# Edits to a minibinder against a Listeriaceae MmcQ/YjbR protein

Our target is an MmcQ/YjbR family DNA-binding protein from Listeriaceae.

Here is its sequence: MNKYPAIHQAALNLKGATHDYKEEWGSDRYFVGEKMFAMCGTNKEGRDILTVKVEPNQGEILRAENPAIIPGYYMNKSHWVSVLLDEEKNDDFLAKLLAHAYEQVLRKLPKYRQKEIEG

And here is the starting minibinder: NLISEEEMSPERRARVATLKKMFAFLVDVLDEEADSEADKKLAAVLTKHGSPKQIDNMAAATMLELNRLEQ

A model of the two together, with the target as the first chain:
């Protein structure tokens, strides 16, 4: 189900990004180089969340400055944050978070993989 | 249907906490973000003997069990 087409489009506009739906997670997942940078699903209270990979210091700042941003749901709390999508609706901000997440994963790939993805 | 923390037995609550830690660890292994020396050593064993797909399937199984226990 495509509840958040702006998120989906923003994620897949990133070069080499791919998508799957993981039924066991109940989540749309977004990858670069076969590593996950974001996922969109629901928390246990049924609230829609976008969970994104972050640089830990930036993640701390985001959580301190935006009450819609909480520690990553079920994820490593240093490397992931979750955005409550009923409280943060700014598509440009979400696209920037997706781009940040993508960059965090892309930079950690071996150089030959980065070259393959970026051309 | 959610089960509140007050309705869970201590044993079930401990199992949920263990499964949450395991799920986060398996995702960290896939992301190469293991933090402690013990976790780094375990991550190295998992990646030496298991493919990323196998590790993703382990995380999926962990999530299914979490969903059963919390829903």

Every structure and every effect on binding we discuss is computed, and none is measured in a laboratory.

## Trial 1: D56L

Here's the takeaway for D56L: predicted binding deteriorates sharply. D56, on the binder's third helix, forms salt bridges with the target's K22 and R29. With leucine there, the binder can't be placed on the target with confidence. The likely reason is that this positive patch needs a negative partner, and leucine has no charge to offer. We stay with the starting design.

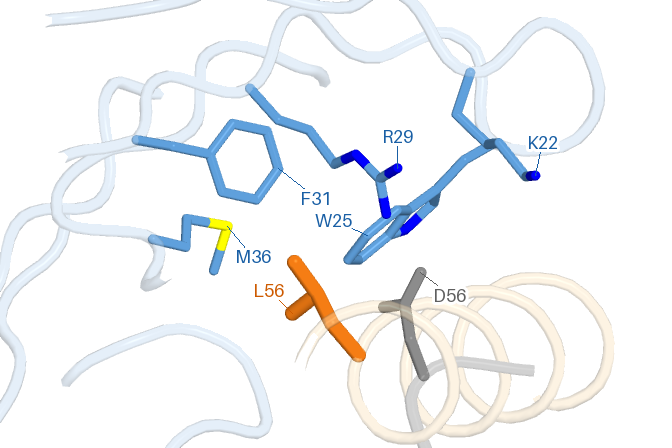
D56L near target K22, W25 and R29, with the old side chain in gray, the new one in orange and target residues in blue. Here and below, any dashes link polar atoms that lie close in one sampled model; the discussion ignores those that don't recur across predictions.

## Trial 2: K20I

Predicted binding strength for the K20I variant is higher than for the running best. K20, on the binder's first helix, rests against target Y74, but it also brings a positive charge close to target K44. Isoleucine keeps the contact with the tyrosine and presumably relieves the repulsion. We carry K20I forward.

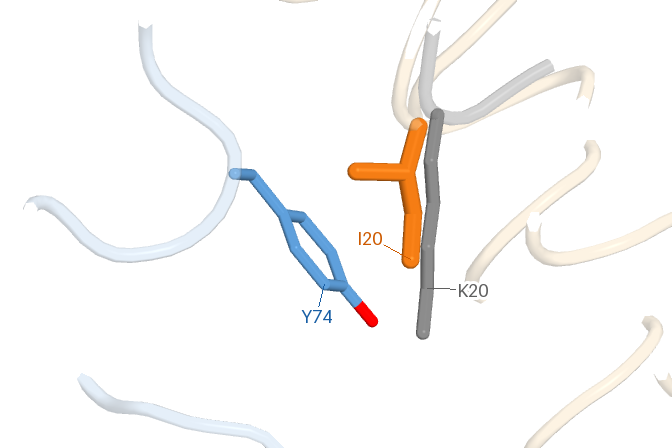
K20I beside target Y74.

## Trial 3: A60I

For mutant A60I, modelled binding to the target is greatly diminished. A60, on the binder's third helix, tucks against target E24, whereas the isoleucine variant has no reliable docked arrangement. Isoleucine branches right next to the backbone, so it may need room that this spot lacks. We keep the alanine.

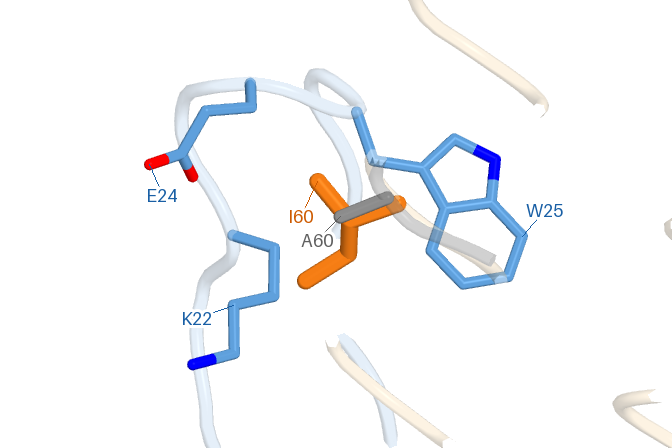
A60I with target K22, E24 and W25.

## Trial 4: D28N/N57E/A60W

The interaction made by D28N/N57E/A60W is predicted to lose strength against the running best. On the binder's first helix, D28 hydrogen-bonds to target N76, which N28 only grazes. On the third, N57 brushes target K22, and E57 has no lasting partner. W60 trades alanine's contact with target E24 for target W25 and M39.

The first helix's packing changes too: F23 and V27 lose target W25, and F23 picks up target M75 as A24 loses it. We can't assign the loss to a single edit, and we keep none.

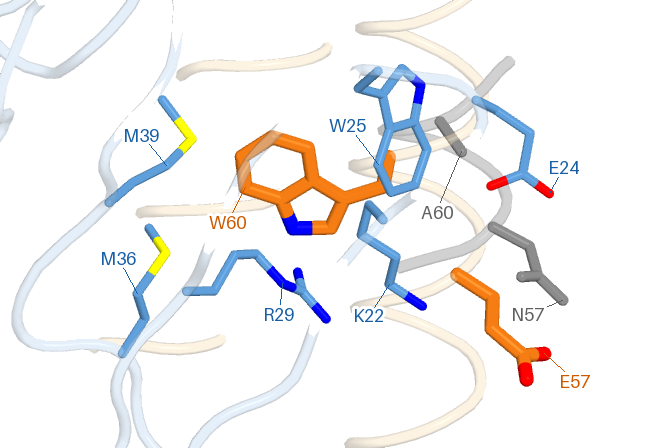
A60W and N57E near target K22, E24, W25 and M39.

## Trial 5: F23W

Flagging F23W: the prediction is a looser complex than the running best. F23, on the binder's first helix, lies against target W25 and Y74. Tryptophan keeps those and reaches target M39 and M75 as well. But look elsewhere: binder A24 and D28 stop packing against target M75 and N76, respectively, and binder E70 loses its salt bridge to target K44. The bigger ring may gain its contacts by unsettling the wider fit. F23 stays.

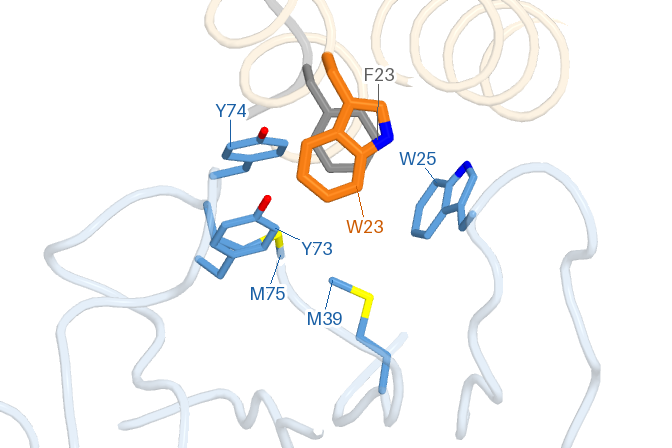
F23W among target W25, M39, Y73, Y74 and M75.

## Trial 6: D35N/M63Q/L66F

The takeaway for D35N/M63Q/L66F is that computed binding deteriorates badly. Beforehand, the binder's loop residue D35 hydrogen-bonds to target H79. On its third helix, M63 meets target W25 and Y74, and L66 also leans on Y74. The variant gives us no trustworthy complex to inspect. A polar glutamine and a bulkier phenylalanine could spoil the packing against those rings, but the lost loop charge could matter too. We drop the set.

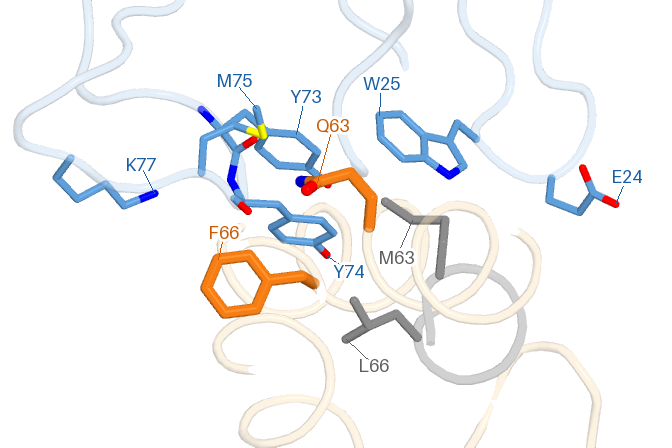
M63Q and L66F, laid onto the earlier design's pose, near target W25, Y73 and Y74.

## Trial 7: E32Q/D35T/M63W

Modelled binding strength for E32Q/D35T/M63W comes out lower than for the running best. In the binder's loop, Q32 still touches target K35, but a hydrogen bond replaces the salt bridge, and T35 gives up aspartate's hydrogen bond to target H79. On the third helix, W63 keeps target W25 and Y74 and adds Y73.

Binder E70 gains packing against target K44, while binder V27, D28 and E33 lose theirs against target W25, N76 and H79, respectively. Those losses and the weaker loop contacts plausibly outweigh the additions, though we can't separate the edits. The running best is unchanged.

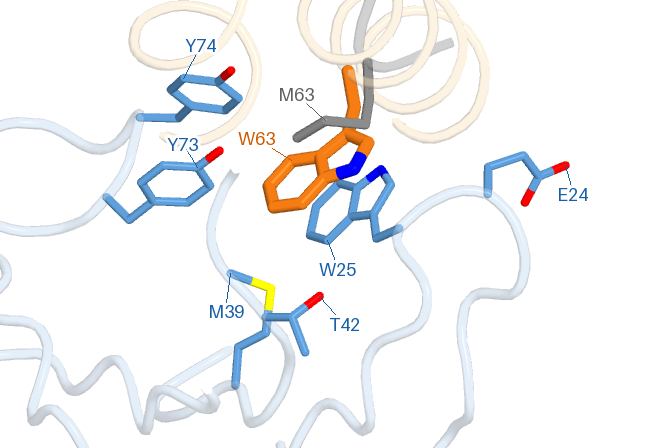
M63W with target E24, W25, Y73 and Y74.

## Trial 8: A60E

With mutant A60E, predicted target binding is diminished. Where the binder's alanine simply touches target E24, glutamate also reaches target K22 and forms a salt bridge. However, its negative charge now sits close to that of E24, and binder V27 comes away from target W25. Repulsion and extra bulk seem to cost more than the bridge returns, so we leave this edit behind.

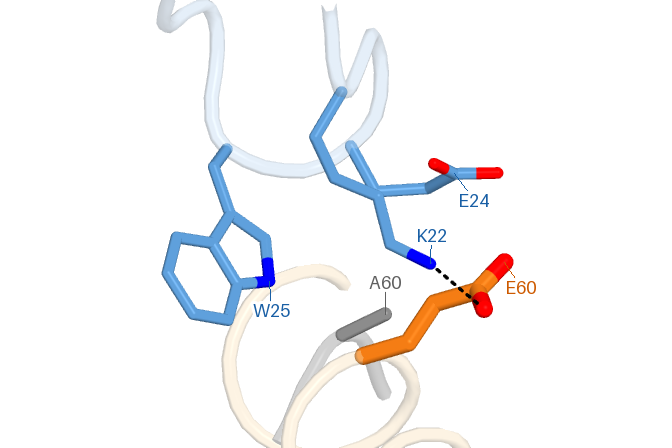
A60E beside target K22, E24 and W25.

## Trial 9: E70Y

The computed interaction made by E70Y gains strength over the running best. E70, at the end of the binder's third helix, has a salt bridge to target K44 and a hydrogen bond to target Y74. Tyrosine gives these up and lies against K44 instead. That lysine also gains packing from binder L2 and a hydrogen bond from binder N67. Lysine has a long hydrocarbon stem, and surrounding it may be worth more here than pairing its charge. E70Y joins K20I.

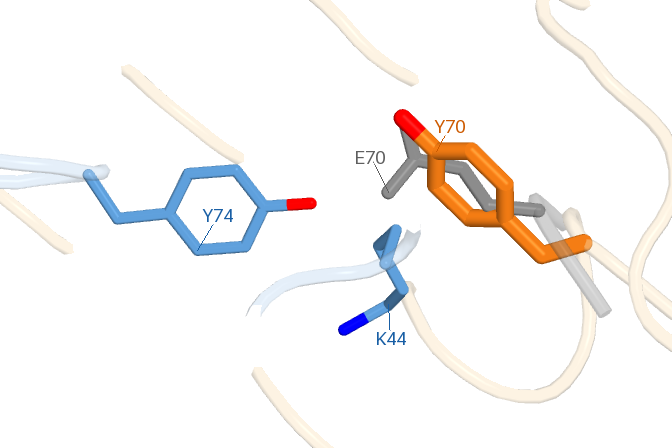
E70Y with target K44 and Y74.

## Trial 10: D28N

Flagging D28N, this time alone: we expect looser binding than for the running best. On the binder's first helix, asparagine still touches target N76 but loses aspartate's hydrogen bond to it. The hydrogen bond from binder D35 to target H79 goes as well. Since the shape hardly changes, we can infer that the charged carboxylate is the better acceptor here. We retain D28.

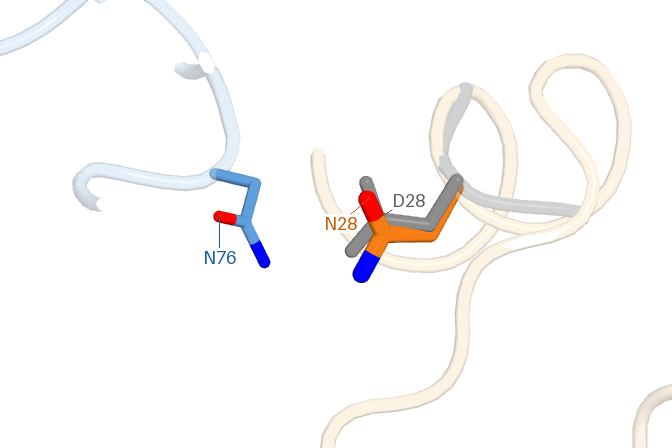
D28N next to target N76.

## Trial 11: F23V/M63I/Y70H

Here's the takeaway for F23V/M63I/Y70H: predicted binding falls steeply. In the running best, binder F23 contacts target W25 and Y74, binder M63 contacts target E24 and Y74, and binder Y70 covers target K44. The variant's placement is too uncertain to give us new contacts. Each replacement has a shorter reach, so lost packing is a reasonable guess, without a single culprit. None goes forward.

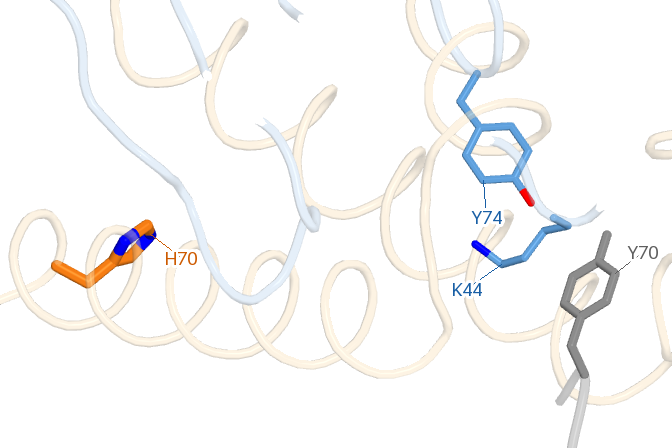
Y70H, laid onto the earlier design's pose, with target K44 and Y74.

## Trial 12: A60M

Binding strength for A60M is predicted to be far lower than for the running best. Methionine leaves alanine's partner, target E24, and settles against target K22 and W25. Binder F23 gains target M75, but binder V27 loses target W25, binder D35 loses its hydrogen bond to target H79, and binder D56 loses its salt bridge to K22. The long side chain appears to intrude on partners that other residues use. Again we keep alanine.

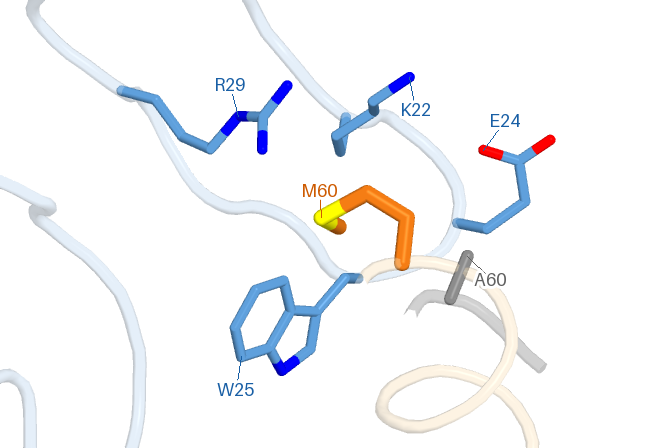
A60M among target K22, E24, W25 and R29.

## Trial 13: N67E

For mutant N67E, computed binding is severely diminished. N67, on the binder's third helix, hydrogen-bonds to target K44. You might expect glutamate to turn that into a salt bridge, yet it makes no stable contact with the target. The lost bond probably contributes, although the contacts don't explain so large a drop. N67 remains.

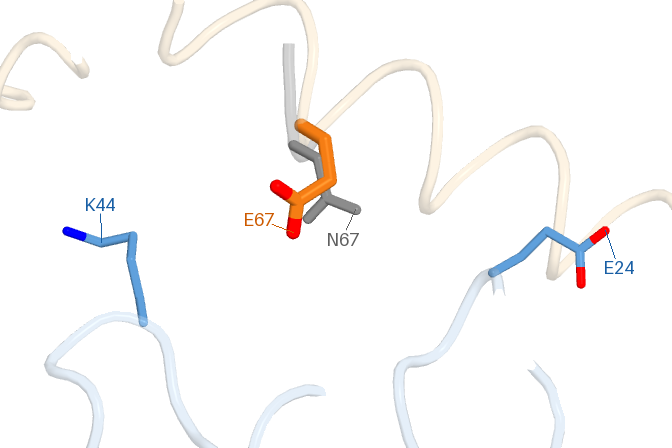
N67E with target E24 and K44.

## Trial 14: D31N

The interaction made by D31N is predicted to gain strength over the running best. D31, on the binder's first helix, pairs with target K53 in the starting design, but by now it only skims target M36, K53 and W80. Asparagine makes a hydrogen bond to the backbone of M36. Its amide can donate a hydrogen bond, unlike a carboxylate, which may explain the gain even though binder E33 loses packing against target K53 and H79. We add D31N to K20I/E70Y.

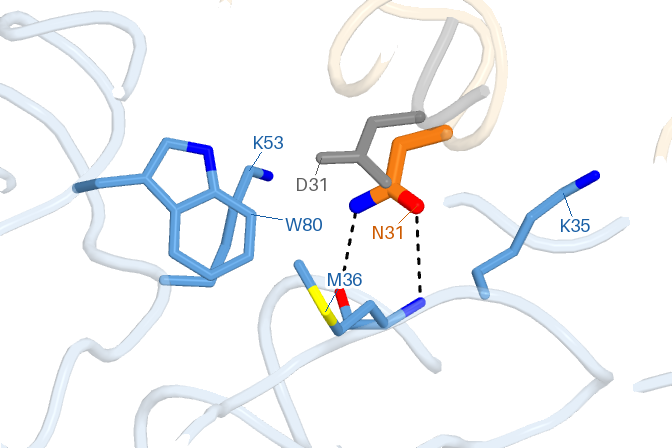
D31N near target K35, M36, K53 and W80.

## Trial 15: F23L/N31Q/Y70R

Flagging F23L/N31Q/Y70R: it is modelled as much looser than the running best. The edits replace the binder's ring against target W25 and Y74, lengthen the amide that bonds to target M36, and put a positive charge where tyrosine meets target K44. No dependable binding geometry emerges. Poorer packing, a misplaced amide and charge repulsion are all possible causes that this trial can't distinguish. The running best stands.

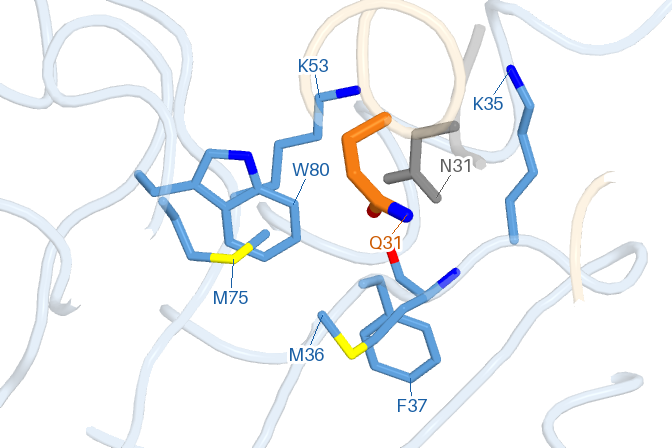
N31Q with target K35, M36, F37, K53 and W80.

## Trial 16: E32G/E33D/A60S

The takeaway for E32G/E33D/A60S is that predicted binding improves. In the binder's loop, G32 gives up glutamate's packing and salt bridge with target K35 and just brushes target K108. The shorter D33 preserves the salt bridges to target K53 and K108 and comes to rest against target H79. On the third helix, S60 keeps alanine's contact with target E24 and adds a hydrogen bond to target W25.

Glycine may help the loop settle, and serine offers a hydroxyl with little bulk, but no edit is tested alone. We carry them forward together.

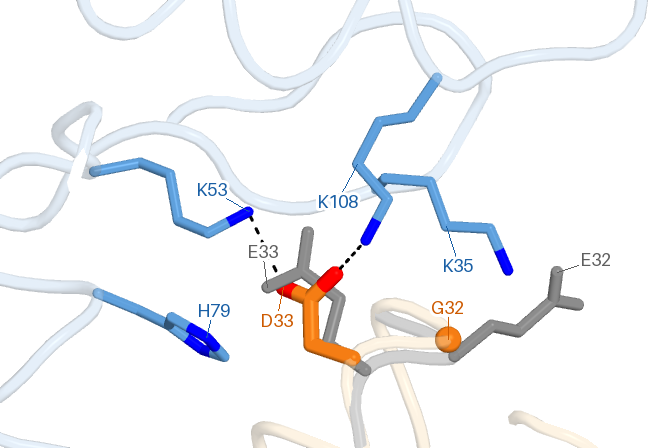
E33D and E32G with target K35, K53, H79 and K108.

## What this target wants from a binder

The best design in the series is K20I/D31N/E32G/E33D/A60S/E70Y. Its predicted binding is far better than the starting design's, and its interface is modelled with confidence.

Here is its sequence: NLISEEEMSPERRARVATLIKMFAFLVDVLNGDADSEADKKLAAVLTKHGSPKQIDNMASATMLELNRLYQ

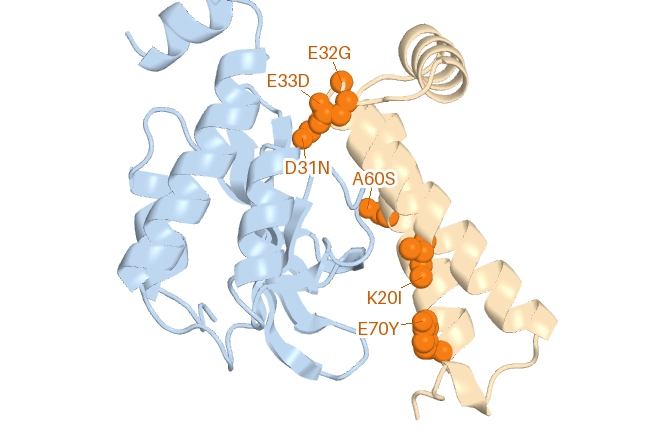
The whole final complex, with the target in pale blue, the binder in pale orange and side chains that differ from the start as orange spheres.

The predictions favor a nonpolar center over target W25, Y74 and M75, supplied by binder I20, F23, A24, V27, A59, M63 and L66. Around it, they favor binder acids with specific partners: D56 for target K22 and R29, D28 for target N76, D33 for target K53 and K108, and D35 for target N76 and H79.

Elsewhere, neutral side chains fare better. Binder N31 suits the backbone of target M36, and binder N67 and Y70 suit target K44. Binder position 60 does best when small, as alanine or, alongside the loop edits, serine.

The predictions argue against bulk or negative charge at binder position 60, tryptophan at 23, removing the acid at 28 or 56, and positive charge near target K44. And whenever an edit gains a contact, check what it costs across the rest of the interface.